How does a binder cover an oily patch that is ringed with charge? That was the problem on the ribonuclease VapC, where hydrophobic helix faces lay between lysines, glutamates and an arginine, all of which are costly to take out of water. Nothing was tested at the bench, so every structure and outcome here is a model's prediction.

The target was: MSVAYVDANVFVYAFLKTKRALQPHEVKIKDAAKKIVTRINEGEKVVTSVVHFSEICNILDDYLPIEEALLIERGLLFRENILICDVSKDDYLKAVSVAEDQSVGINDALAYVLMKKRAIQKVYSFDKDFDAFADIRRTIE

The starting nanobody was: QVQLVESGGGLVQPGRSLRLSCAASGYTRSLYYAAWYRQAPGKQRELVASIIEDVWTNYADSVKGRFTISRDNGKNTVYLQMNSLKPEDTAVYYCNVGRRSYWGQGTQVTVSS

Folding the sequences together gives this model.
Amino acid sequence: MSVAYVDANVFVYAFLKTKRALQPHEVKIKDAAKKIVTRINEGEKVVTSVVHFSEICNILDDYLPIEEALLIERGLLFRENILICDVSKDDYLKAVSVAEDQSVGINDALAYVLMKKRAIQKVYSFDKDFDAFADIRRTIE
Amino acid sequence: QVQLVESGGGLVQPGRSLRLSCAASGYTRSLYYAAWYRQAPGKQRELVASIIEDVWTNYADSVKGRFTISRDNGKNTVYLQMNSLKPEDTAVYYCNVGRRSYWGQGTQVTVSS
């Protein structure tokens, strides 16, 4: 039973409202994100971090009425099947080395560092930068 | 103008099921947020269940595992499936959309031997 790491963009794409009509490729992204979130809502165990949680909050707070954003964010915090890992400076020291080696952003590298700490091989993410890591599998399914 | 019409309430014996419906008219887009609340005599109105973007559900502890909120995207209709009903579920049930902006008139649910 493998556990997946979940990137912030999965929740963002699932919950973000837009005022304009979505392009067909954007509809496909939102539908894929909603399918992942549906499984998490139904009890699929996933891992993320306080850093990725903070990214979710910053984006949702900007784009949704605050009461709706807080309902989602509270739900992320209190679901037993969602593990939100603490992050230390030492984690980031490792992440900066990884980011330099792979030419990816530091927070993608942080996700990788946390995945390695917990023996996680699968990440739900729409960010293709995770494809730089040969020992993990990125999926949008 | 948005109007909400609840239906499906009634008198039932303990252990039975009911399905509540809430039809939202005057809405031209998908509902983003919907919820069911209930109010028993002499008590404050309490959240029973909510659904966000069709994927994110929350339930009061007293109804988890027995009640299921859902919606029909094509009809702007919100449902509450209530299984294994108990006398303490007796209340007027209210539909809510738009983060407490729009409320229905309520439907009575009575669970009694």

With each chain numbered sequentially, the binder's CDR2 made most of the contacts, around target Phe15, Asn41 and Ile72, while CDR1 and CDR3 added a few.

The first trial, L31I in CDR1, scored about level with the starting design, which remained the reference, meaning the best design so far. Neither leucine nor isoleucine kept in contact with the target, so moving the branch probably mattered little.

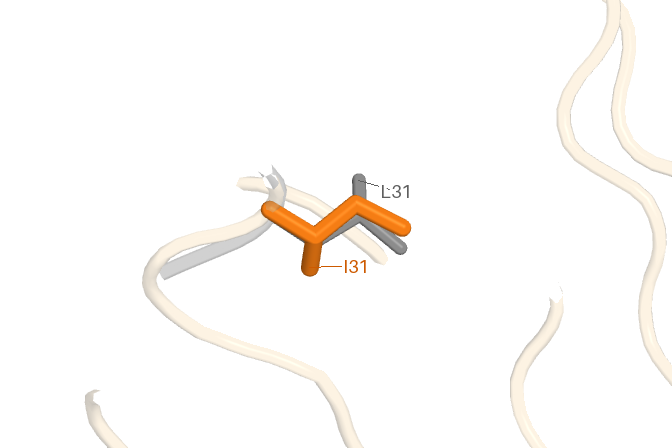
L31I is shown with the old side chain gray and the new one orange; target residues, blue in close-ups, are too distant to appear. These views use one predicted model apiece and draw its polar contacts as dashes; only those that persist from model to model count as bonds in the text.

Next came T57L in CDR2, and predicted binding was reduced. Both residues made backbone hydrogen bonds to target Asn41 and Arg79, but only threonine also bonded to Asn41 through its side chain. Losing that hydroxyl was the likely cost, despite new contacts elsewhere.

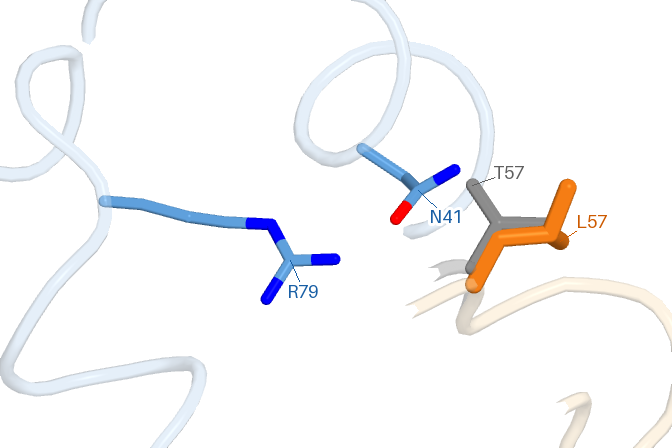
T57L is shown with target Asn41 and Arg79.

Pairing I52L with E53Y made the design far less likely to bind, by the model. Binder Ile52 had rested against target Phe15, Leu71 and Ile72, and binder Glu53 had formed a salt bridge with target Lys30. The variant could not be placed reliably, and this trial alone could not divide the blame.

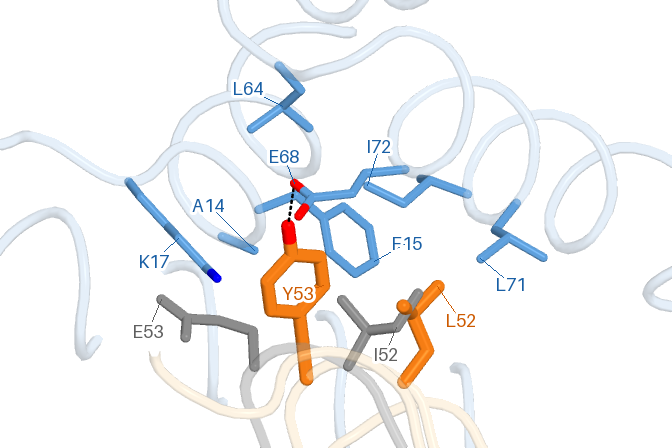
I52L and E53Y appear with target residues including Phe15, Leu71 and Ile72.

N58L left predicted binding essentially unchanged. This CDR2 asparagine had only grazed target Arg79, whereas leucine leaned on target Leu71. The added hydrophobic contact brought no clear benefit, and the edit was dropped.

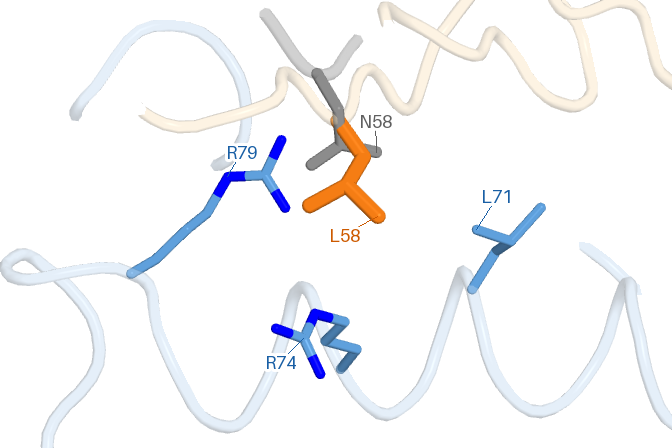
N58L appears beside target Leu71, Arg74 and Arg79.

Back in CDR1, Y32F scored far below the reference. The tyrosine had lain against target Lys17 and Glu68 and hydrogen-bonded to the backbone of target Phe15. Without the hydroxyl, the model found no convincing arrangement, suggesting that this bond helped anchor the loop.

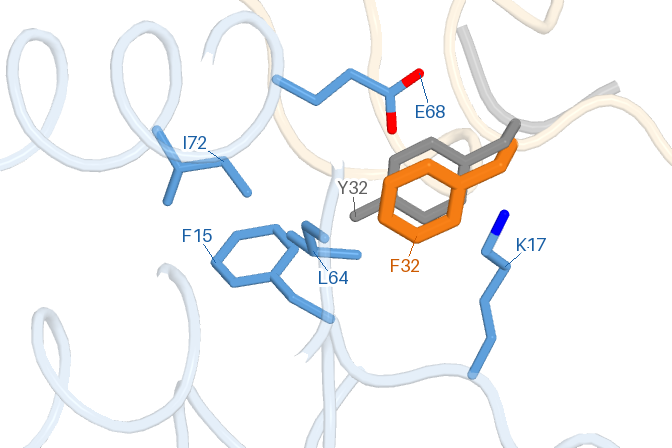
Y32F is shown among target residues including Phe15, Lys17 and Glu68.

With W56F, predicted binding was reduced. The CDR2 tryptophan had spanned a largely hydrophobic patch including target Phe11, Phe15, Val37, Ile72, Gly75 and Leu76. Phenylalanine reached target Ile82 but lost Phe11, Ile72 and Gly75, and binder Tyr32 lost its hydrogen bond too. The smaller ring apparently filled the space less well.

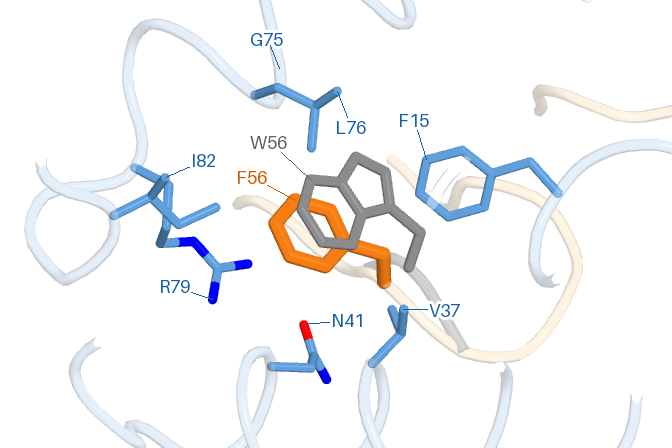
W56F appears with target residues including Phe15, Val37, Leu76 and Ile82.

I52L was then tried alone, and it scored far below the reference. Isoleucine's packing against target Phe15, Leu71 and Ile72 gave way to an uncertain complex. So this edit was damaging even without E53Y. Since the two side chains are isomers, shape seemed to matter beyond greasiness.

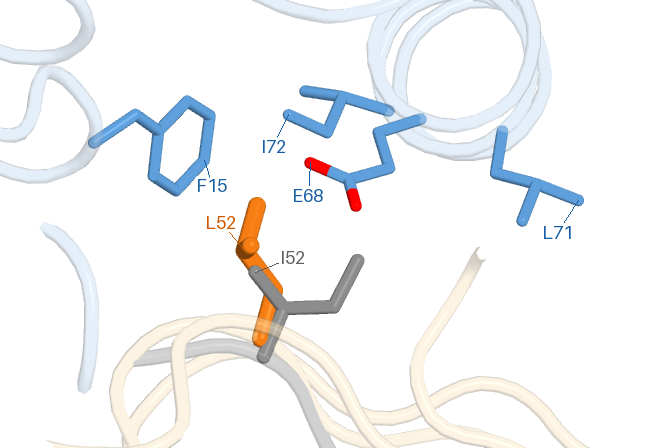
I52L is shown with target Phe15, Glu68, Leu71 and Ile72.

Together, V55F and T57E greatly reduced predicted binding. Binder Val55 had touched target Lys34 and Val37 and, like binder Thr57, hydrogen-bonded to target Asn41. No dependable placement remained. A crowded ring or a lost hydroxyl could have been responsible, but the effects were not separated.

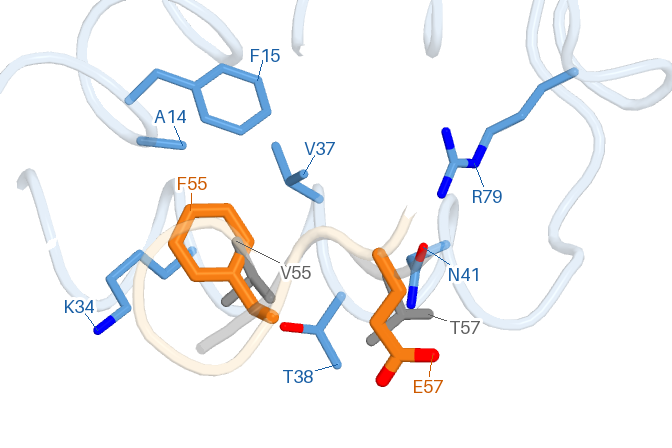
V55F and T57E appear with target residues including Lys34, Val37, Asn41 and Arg79.

By the model, W56Y was far less likely to bind. The tryptophan's broad contacts gave way to a structure too uncertain to read. Tyrosine fared worse than phenylalanine had, perhaps because it both shrank the ring system and brought a hydroxyl into oily surroundings.

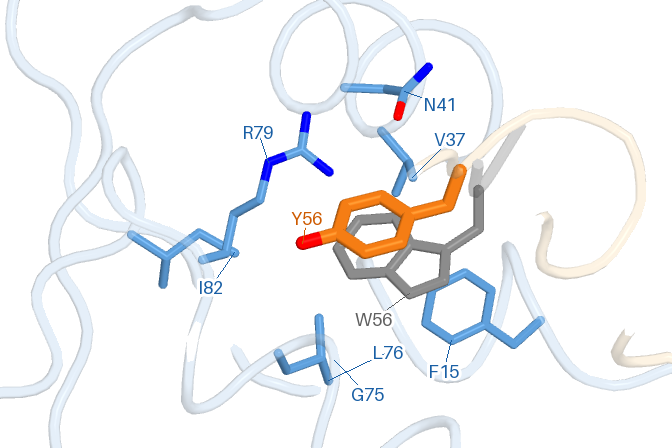
W56Y is shown among target residues including Phe15, Val37 and Leu76.

D54E, also in CDR2, scored about the same as the reference and was not kept. Aspartate had scarcely reached target Lys34, while the longer glutamate formed a salt bridge with it. Such a pair may only repay the cost of shedding water and fixing flexible side chains.

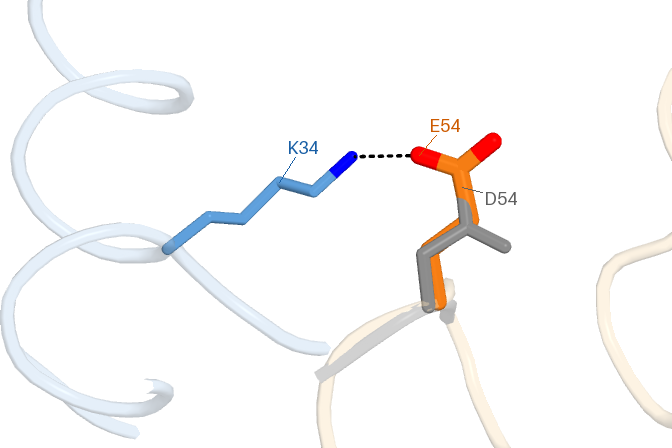
D54E appears beside target Lys34.

At the same position, D54G improved predicted binding and became the reference. Glycine gave up even the faint contact with target Lys34. Its neighbour, binder Glu53, however, gained a salt bridge and a backbone hydrogen bond to that lysine, along with contact with target Phe15. Glycine's backbone freedom plausibly let the loop settle differently.

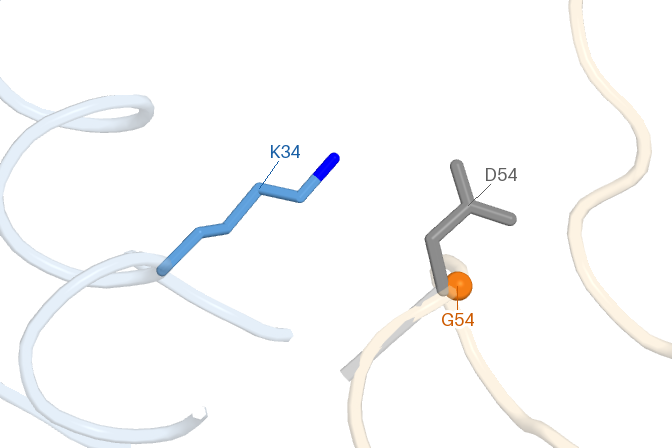
D54G is shown with target Lys34.

On that background, I52F scored far below the reference. Where isoleucine had fitted against target Phe15, Leu71 and Ile72, the model could no longer seat the binder with confidence. The ring may have been hard to accommodate.

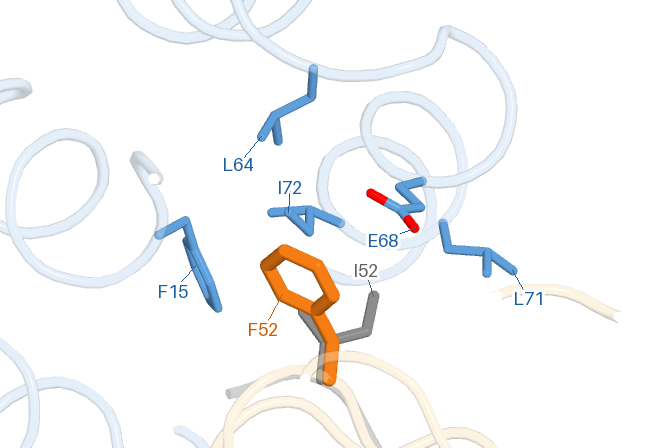
I52F, laid onto the earlier design's pose, appears with target residues including Phe15, Leu71 and Ile72.

In CDR3, R99V made the design more likely to bind, by the model, and was carried forward. The arginine, paired with target Glu67 at the start, was by now only resting on target Pro65. Valine packed against Glu67 instead. A compact side chain may have been cheaper to hold still than a long one without a charge partner.

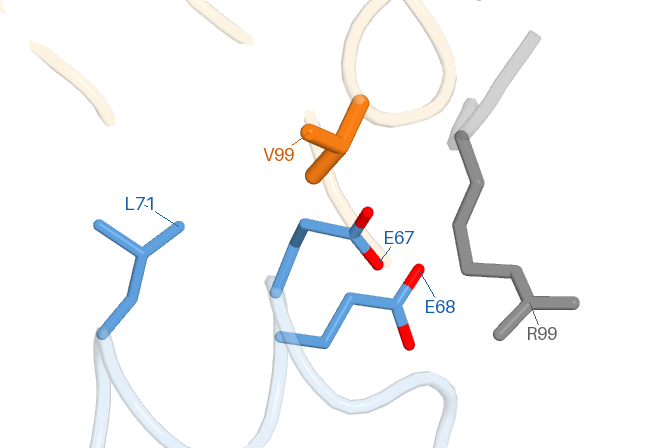
R99V is shown with target Glu67, Glu68 and Leu71, with the old binder laid onto the new pose.

I52F was tried again on this new reference, and predicted binding was reduced, though less sharply than before. Isoleucine had touched target Phe15 and Ile72; phenylalanine kept both and added target Glu68 and Leu71. Those gains did not explain the result, although a strained fit would agree with the earlier trials here.

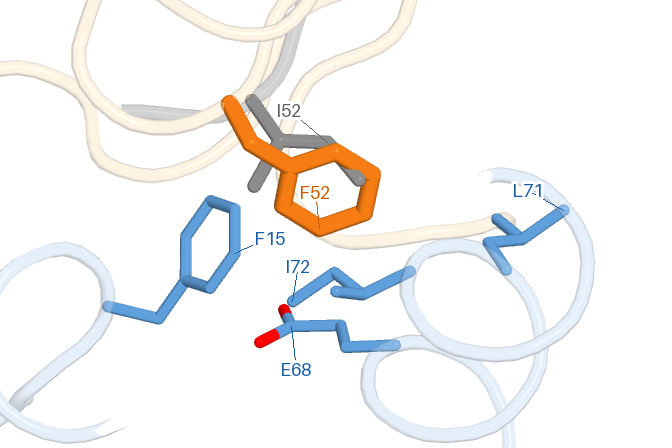
I52F appears with target Phe15, Glu68, Leu71 and Ile72.

The combination of R29D and N58E scored above the reference and replaced it. In CDR1, binder position 29 had no lasting target contact before or after. In CDR2, Glu58 formed a salt bridge with target Arg79, where asparagine had made no stable contact. That bridge was a plausible reason, but neither edit was tested alone.

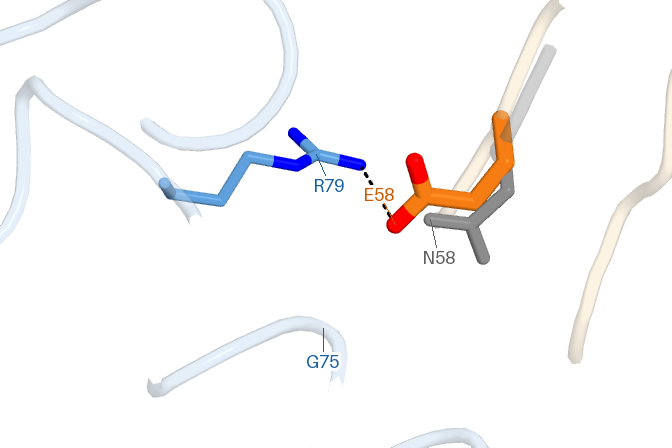
N58E is shown with target Gly75 and Arg79.

V55I left predicted binding about where it was, so valine stayed. Isoleucine preserved the contact with target Lys34 and the backbone hydrogen bond to target Asn41, and also reached target Val37. There seemed to be room for the extra carbon, but little reward.

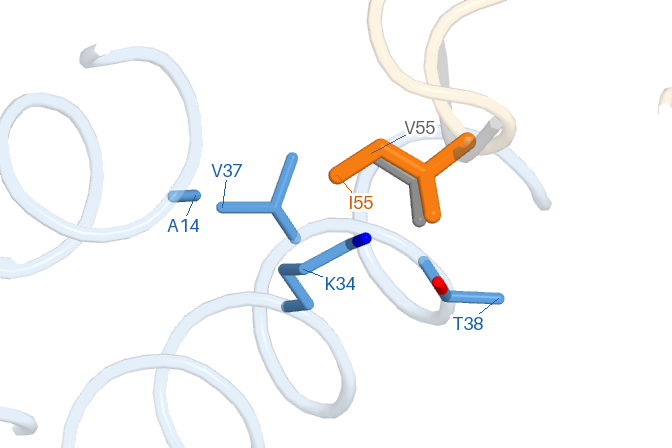
V55I appears with target Ala14, Lys34, Val37 and Thr38.

The best design overall carried R29D, D54G, N58E and R99V. It scored far above the start, with a confidently predicted interface.

Its sequence was: QVQLVESGGGLVQPGRSLRLSCAASGYTDSLYYAAWYRQAPGKQRELVASIIEGVWTEYADSVKGRFTISRDNGKNTVYLQMNSLKPEDTAVYYCNVGVRSYWGQGTQVTVSS

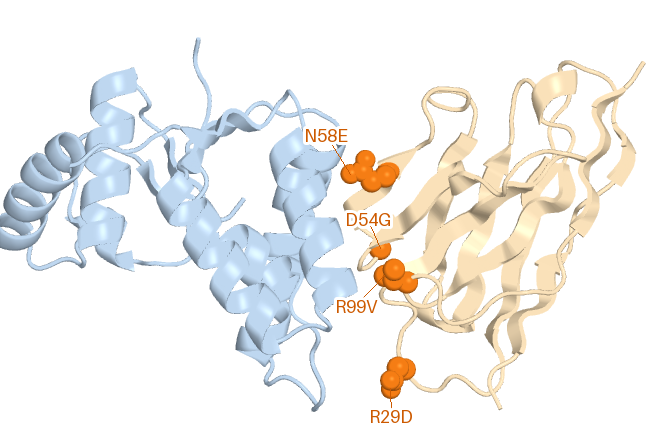
The whole final complex is shown with the target pale blue, the binder pale orange and side chains that differ from the start as orange spheres.

So what did this target want? The predictions favored a closely fitted hydrophobic core, with the binder's large Trp56 and beta-branched Ile52 both against target Phe15. Around it they favored two binder hydroxyls: Tyr32 bonding to the backbone of target Phe15, and Thr57 to target Asn41. Backbone hydrogen bonds from binder Val55 and Thr57 also held that asparagine.

At the rim, the favored design paired binder Glu53 with target Lys30 and binder Glu58 with target Arg79, though N58E shared its credit with R29D. The model also preferred a flexible glycine at binder position 54 and a compact valine at 99, which ended up joining binder Tyr33 against target Leu71.

The predictions argued against shrinking the binder's Trp56, rebranching or enlarging its Ile52, and removing either hydroxyl. An extra contact alone was no guarantee of progress: the predicted gains came from keeping the core and adjusting its edges.